The target is phosphoglycolate phosphatase from Weeksellaceae.

Target sequence: MNFIINSKTILLFDLDGTLIDTDKANFLAYKSAIFNITNIKIEDIYKERINRTLIKEILIGTSDELLSEIVLAKEKIYSEYLSYTKLIAENYKLLLKHSNTNKIYLVTNCRKNRALQLLDYHNIRNYFTDFIFRDENTESKYINKFETAIRQLDLNKKDILIYENEIVEIEKAIKIGIKQTQIIKT

Starting binder sequence: MTPETRNLIHGLSGFEVEDILEIAELVLEHYRRRYGVSPRLTEFEQALESIRAEAREAIANGEKTMELN

Modelled complex:
Amino acid sequence: MNFIINSKTILLFDLDGTLIDTDKANFLAYKSAIFNITNIKIEDIYKERINRTLIKEILIGTSDELLSEIVLAKEKIYSEYLSYTKLIAENYKLLLKHSNTNKIYLVTNCRKNRALQLLDYHNIRNYFTDFIFRDENTESKYINKFETAIRQLDLNKKDILIYENEIVEIEKAIKIGIKQTQIIKT
Amino acid sequence: MTPETRNLIHGLSGFEVEDILEIAELVLEHYRRRYGVSPRLTEFEQALESIRAEAREAIANGEKTMELN
């Protein structure tokens, strides 16, 4: 059953894998950071988005301190890899169709600097009414970006339509009372 | 050509031809609503006209891609 968008509908978009395909850029940035720090050259044989857990599987014995150094290094060089990112046509069309008539929010666990770099590189920043970035003050296991968005933006849950590609984040939205019919998995 | 127009054309790179055609029309509709009848709208219309024409031709020829710029 299709959700009908009207002028009251509030659109919430995830960033990575929903609006912008960042997987190649993310992999290449991590590949460079890991090589510069450890002299280990990783290969693109993984079908998953690289994160701290996957790095521990690839680089057995890596300390939490080394992982944090790698993540920081990757963040510092990320701008060099923006050209490997691509807008996702289906969702870019939605921004274009609805930005003049609907409130549209970016709701991401991405840090502000990286998120804005991506939006500015793709010239889509101005389609958004406002942004919810990574919650730096909450332990990772307790983060619920959709709860944060609803609270900070004073949103009515019944008017929300969510575009999200990660099952874990979809489950978090359902947990706080958003119906599955209000969530479009991309 | 303004930087905004150049960035919009660059942003069409990498899409399949049918998406380019649809996105170009959506861009023009968005700008018409935002700027109304204006020199800025005319600039966008002129910049996108040949792209739309090329996309329609590519679709008619059964092609999936086209080169921009």

All structures and outcomes here are computational predictions, and none has been checked by experiment.

## Design 1: F15A and L26M

The starting binder is the first reference. Its loop residue F15, which rests against target L87, A89 and Y92, becomes alanine, and L26 in helix 2, which meets target K93, L96 and K97, becomes methionine. The design ranks far lower and is dropped. No reliable binding pose emerges. Loss of the aromatic ring's hydrophobic surface is a plausible cause, but the more flexible methionine may also contribute.

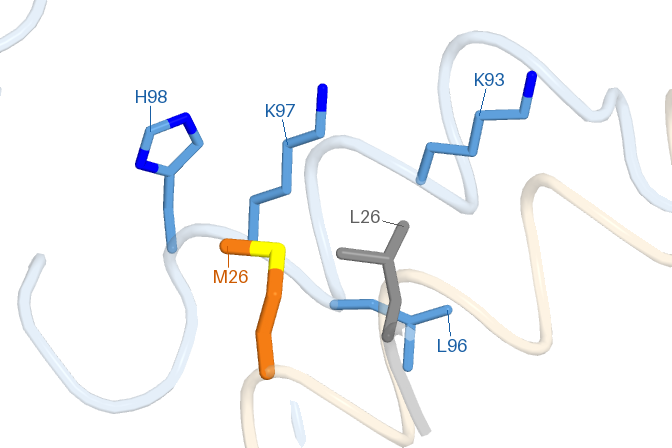
L26M superposed on the reference pose near target K93, L96, K97 and H98, with the old side chain gray, the new one orange and target residues blue. Each close-up shows one of several predicted models, with close polar atoms joined by dashes; some don't hold up in repeat predictions, and the text doesn't count them.

## Design 2: R33Q

Glutamine replaces R33, a helix 2 residue that lies against target N100. The replacement is predicted to be neutral, and the reference stays. Q33 hydrogen bonds to N100, while binder E22 loses its salt bridge to target K97. The gain and loss may offset each other.

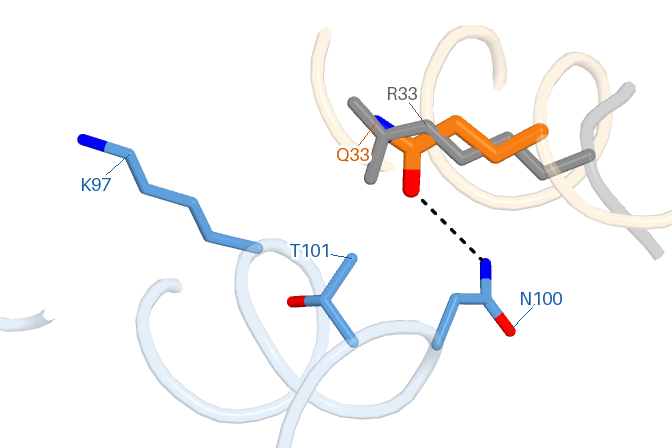
R33Q beside target K97, N100 and T101.

## Design 3: E22L

Binder E22, in helix 2, lies along target K93 and forms salt bridges with both K93 and K97. With leucine in its place, the modelled interaction gets weaker, so glutamate is kept. L22 still touches K93, but binder L26 loses contact with both lysines. New contacts from binder H10 and I23 apparently cannot make up for the missing charge pairs.

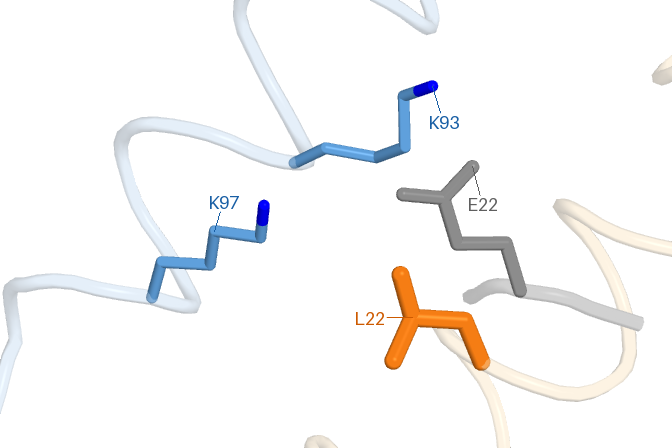
E22L with target K93 and K97.

## Design 4: F15E and H30Q

Glutamate replaces binder F15 next to target L87, A89 and Y92. Glutamine replaces H30 in helix 2, which hydrogen bonds to target S99 and N100 and touches Y127. The pair is predicted to be strongly deleterious and is discarded. The binder can no longer be placed with confidence. Burying a carboxylate against a largely nonpolar patch is probably costly, though the share of H30Q is unknown.

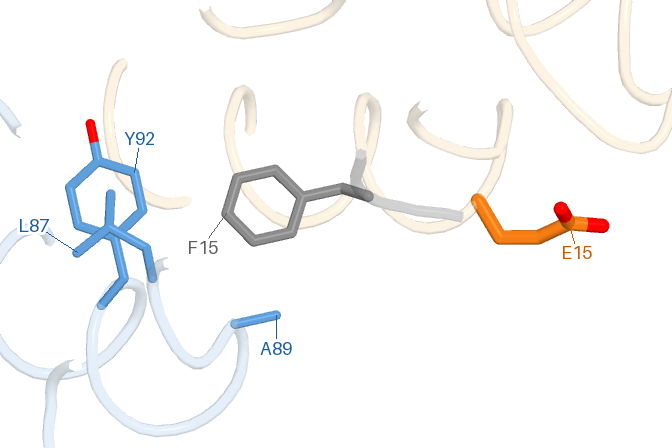
F15E overlaid on the reference pose, with target L87, A89 and Y92.

## Design 5: E49I

Isoleucine replaces E49 in binder helix 3, which makes no persistent contact with the target. This design ranks far below the reference and is set aside. It has no dependable pose, and the interface contacts do not explain why. An indirect effect on the binder's own fold is possible.

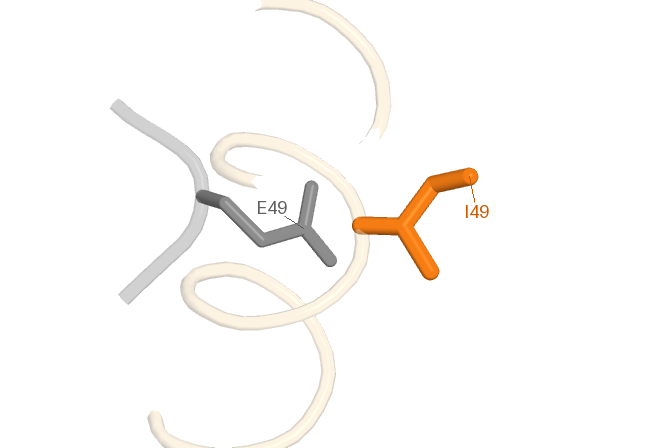
E49I superposed on the reference pose, with no target residue near enough to draw.

## Design 6: D19T

Binder D19, in helix 2, touches target A89 and K93 and forms a salt bridge with the lysine. Threonine here is predicted to destabilize the complex greatly, and aspartate stays. The bound arrangement becomes uncertain. Threonine is similar in size but uncharged and less suited to a helix, so the lost salt bridge is a likely cause, perhaps alongside local strain.

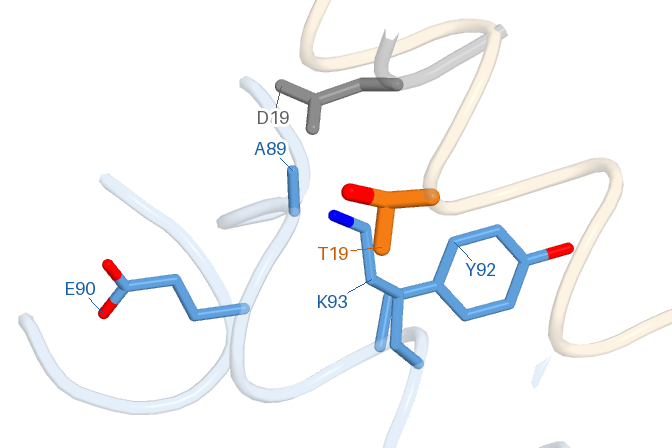
D19T overlaid on the reference pose near target A89, E90, Y92 and K93.

## Design 7: D19W

The same binder aspartate, beside target A89 and K93, now becomes tryptophan. The modelled interaction gets much weaker, leaving the reference unchanged. Again no trustworthy pose is found. The indole may be too bulky, but the similar result with a small neutral residue suggests that charge pairing with K93 is the common requirement.

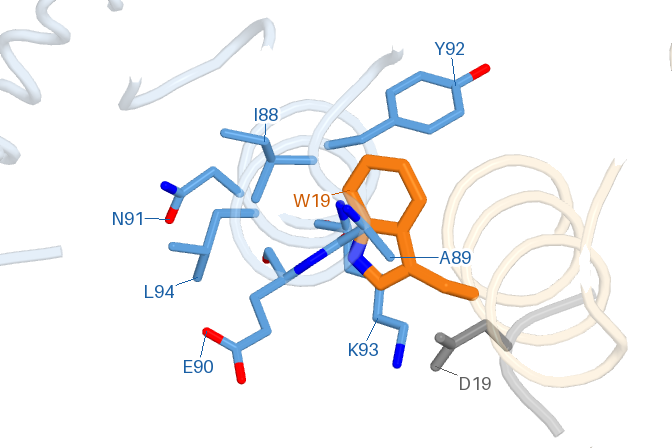
D19W superposed on the reference pose, with target residues I88 to L94, including A89 and K93.

## Design 8: E4L

Leucine replaces E4 in binder helix 1, which only grazes target N123. The replacement is predicted to be beneficial, and this design becomes the reference. L4 settles against N123 and hydrogen bonds to it through the backbone. Binder H10 gains a backbone hydrogen bond to target K86, and binder I23 reaches target L96, although binder L26 leaves target K93. Leucine's nonpolar surface and helical preference may help seat helix 1.

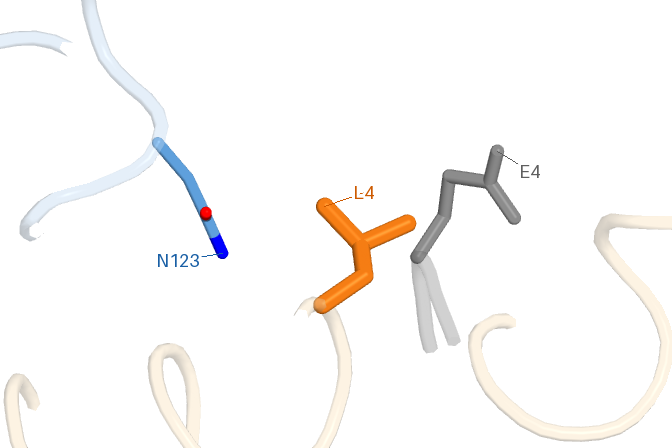
E4L next to target N123.

## Design 9: F15W and P39E

Tryptophan replaces binder F15, which now touches target L87 and A89, and glutamate replaces P39, a loop residue without lasting target contacts. The design ranks lower and is not kept. W15 additionally reaches target K86 and Y92, but the backbone hydrogen bonds from binder L4 and H10 to target N123 and K86 disappear. The larger ring may displace helix 1, although removing the proline could also matter.

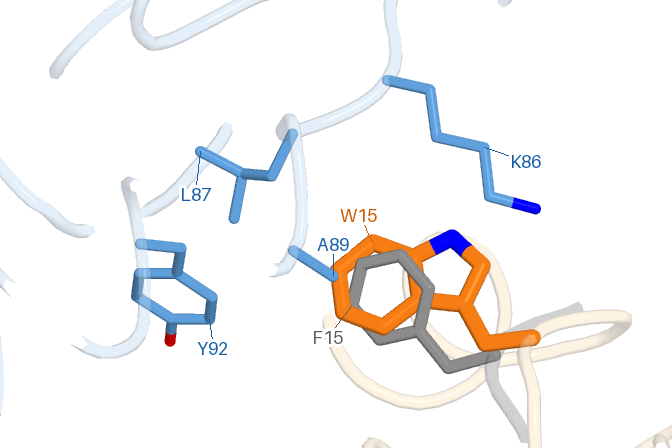
F15W among target K86, L87, A89 and Y92.

## Design 10: N7S and L26R

Binder N7 in helix 1, which touches target Y121 and hydrogen bonds to its backbone, becomes serine. Binder L26, lying against target L96 and K97, becomes arginine. Together they are predicted to destabilize the complex severely, and neither is retained. S7 makes only glancing contacts, R26 keeps the leucine's partners, and binder H10 and E22 lose their bonds to target S83 and K97, respectively. Serine may be too short, and arginine may be repelled by the target lysines; the two effects cannot be separated.

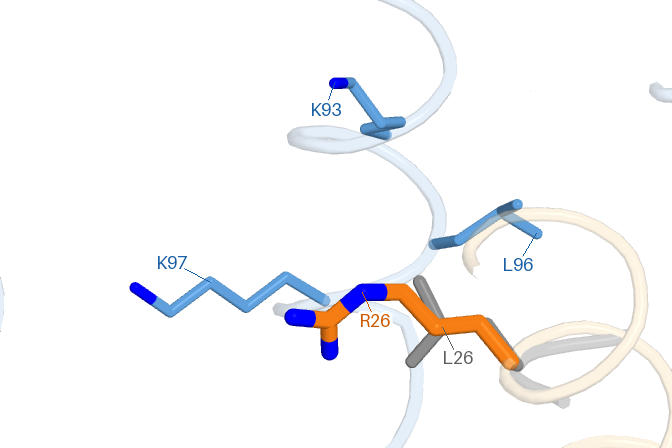
L26R with target K93, L96 and K97.

## Design 11: L8F and R34G

Phenylalanine replaces L8 in binder helix 1, which just brushes target N123. Glycine replaces R34 in helix 2, which hydrogen bonds to the backbone of target N126. The modelled interaction weakens, so the reference stands. F8 scarcely reaches target Y92, and G34 has no regular partner. Glycine removes a hydrogen bond and tends to loosen helices, making it a plausible but unproven cause.

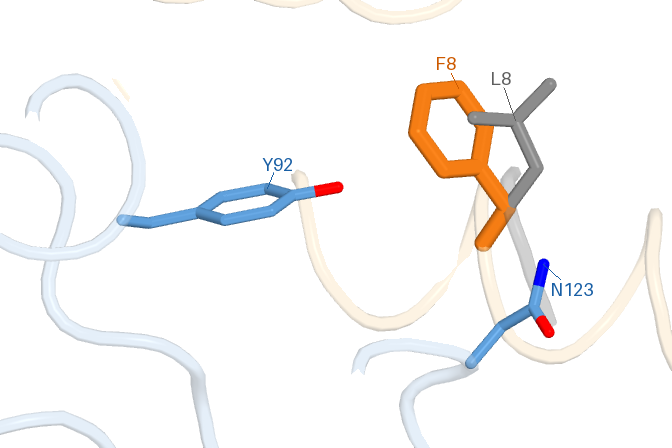
L8F near target Y92 and N123.

## Design 12: H30N

Asparagine replaces binder H30, whose only partner in the current reference is target Y127. The design ranks higher and becomes the reference, carrying E4L and H30N. N30 keeps the Y127 contact and adds hydrogen bonds to target N100 and the backbone of L96, although binder L4 loses its bond to target N123. The compact amide, both a donor and an acceptor, appears to fit this polar site better than the imidazole.

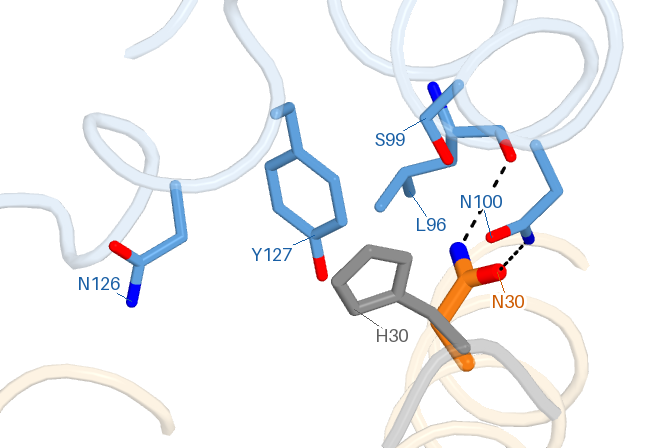
H30N with target L96, S99, N100, N126 and Y127.

## Design 13: G11D and F15M

Aspartate replaces G11 in binder helix 1, whose backbone hydrogen bonds to target K86. Methionine replaces binder F15, currently against target K86, L87 and A89. The combination is predicted to stabilize the complex, and both replacements join the reference. D11 touches target L87 and H122, hydrogen bonding to H122 and the L87 backbone. M15 contacts only A89, while binder H10 gains a hydrogen bond to the backbone of target T85. The new polar network may drive the gain, with methionine perhaps making room, but neither replacement is tested alone.

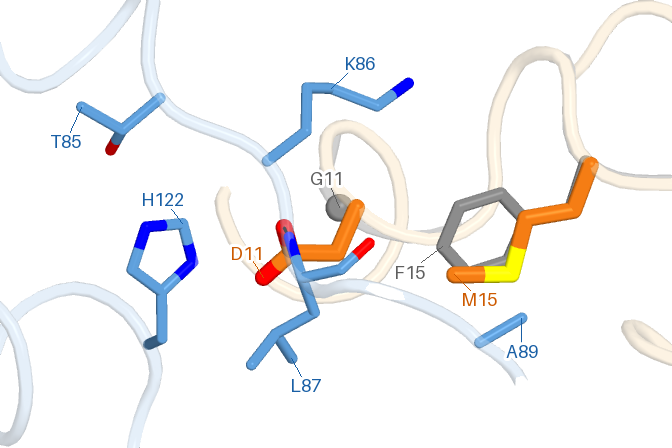
G11D and F15M beside target T85, K86, L87, A89 and H122.

## Design 14: N30S

Serine replaces binder N30, which touches target Y127 and hydrogen bonds to N100 and the L96 backbone. A strongly deleterious effect is predicted, and asparagine is retained. S30 keeps only the bond to N100, and binder H10 and S13 lose their backbone hydrogen bonds to target K86. Serine is probably too short to span all three partners, so polarity alone seems insufficient here.

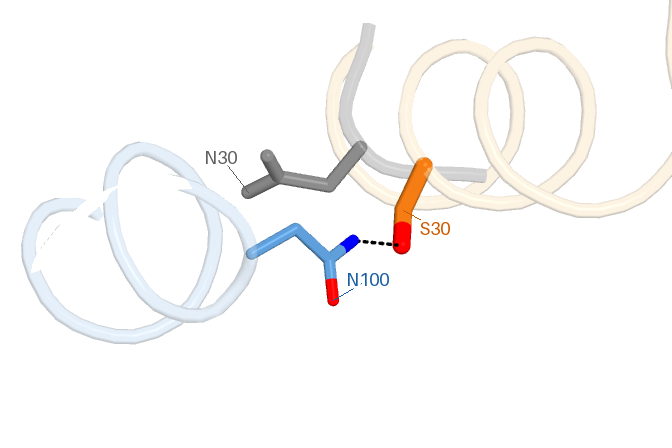
N30S near target N100, with the reference binder superposed on the new pose.

## Design 15: E22H

Histidine replaces binder E22, the salt-bridge partner of target K93 and K97. The design ranks far lower and is abandoned. Its pose is too uncertain for contacts to be assigned. Like leucine, histidine offers the lysines no negative charge, and an awkward fit of its ring may explain the larger penalty.

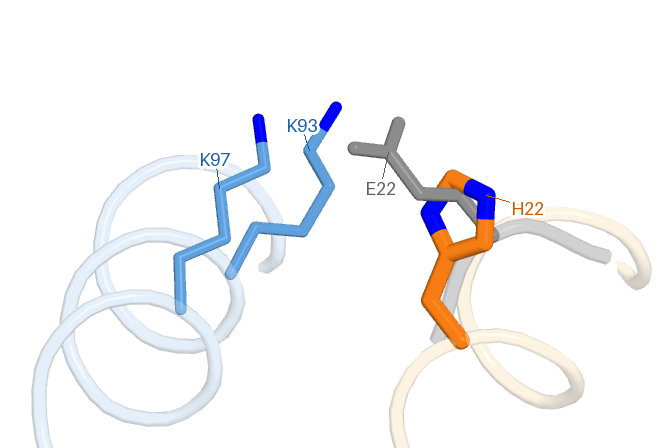
E22H overlaid on the reference pose, with target K93 and K97.

## Design 16: N7W and E22Q

Binder N7, hydrogen bonded to the backbone of target Y121, becomes tryptophan, and binder E22, paired with target K93 and K97, becomes glutamine. The modelled interaction gets weaker, and neither is carried forward. W7 shifts to target H122 and N123, bonding to the H122 backbone, while binder D11 loses its bond to target L87. Q22 hydrogen bonds to K93, but both salt bridges are gone. Loss of charge would agree with the other position 22 variants, though the rearrangement along helix 1 may contribute.

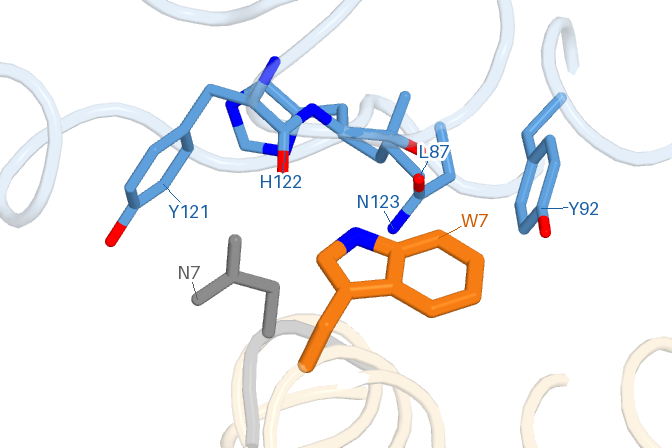
N7W among target L87, Y92, Y121, H122 and N123.

## Design 17: V27K

Binder V27, in helix 2, sits against target L96. Lysine at this position is predicted to be deleterious, so valine stays. K27 preserves that contact and hydrogen bonds to target Y92, but binder L4 and N7 lose their contacts with target N123 and Y121, respectively. Accommodating a long, charged side chain at this nonpolar site may push helix 1 out of place.

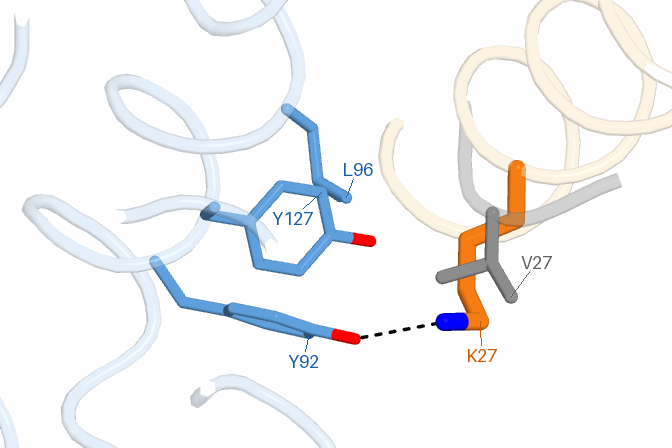
V27K with target Y92, L96 and Y127.

## Design 18: L26F

Phenylalanine replaces binder L26, which rests on target L96 and K97. The replacement is predicted to destabilize the complex markedly and is not adopted. F26 touches the same residues, yet binder E22 loses its salt bridge to K97, and binder H10 its backbone hydrogen bond to target K86. Arginine here also coincides with loss of that salt bridge, suggesting that larger side chains crowd K97.

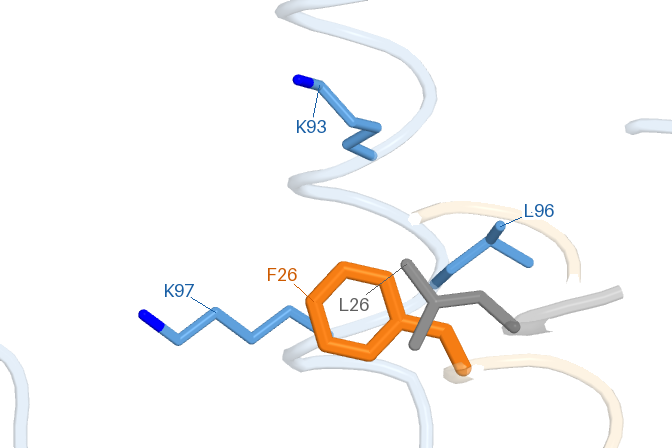
L26F beside target K93, L96 and K97.

## Final design and target preferences

The best design overall is design 13, which carries E4L, G11D, F15M and H30N. It ranks far higher than the starting binder, and its interface is predicted with confidence.

Final binder sequence: MTPLTRNLIHDLSGMEVEDILEIAELVLENYRRRYGVSPRLTEFEQALESIRAEAREAIANGEKTMELN

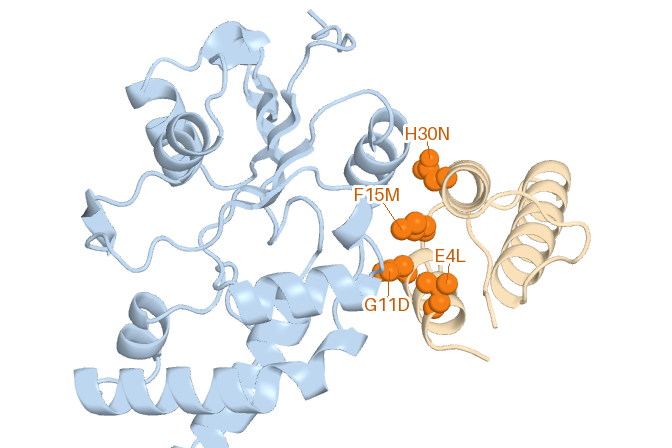
The whole final complex, with the target pale blue, the binder pale orange and the side chains that differ from the start as orange spheres.

Along binder helix 2, the predictions favor acidic residues at 19 and 22, with D19 pairing with target K93 and E22 with both K93 and K97. Next to them, the moderately sized aliphatic residues I23, L26 and V27 cover the surface around target L96. Position 30 does best with asparagine, which reaches target N100, Y127 and the L96 backbone at once, whereas position 33 accepts arginine or glutamine.

Helix 1 and the following loop supply the rest of the modelled interface, with many hydrogen bonds to the target backbone. The favored arrangement has binder L4 against target N123, binder N7 bonded to target Y121, and binder H10, D11 and S13 engaging the target segment from S83 to L87. A hydrophobic residue appears to suit position 15, with methionine tested only together with D11.

The predictions argue against removing either acidic charge at 19 or 22, placing an aromatic ring at 26 or lysine at 27, and shortening residue 30 to serine. Paired replacements suggest, less firmly, avoiding alanine, glutamate or tryptophan at 15. Isoleucine at 49 is also disfavored, even though that position has no persistent contact with the target.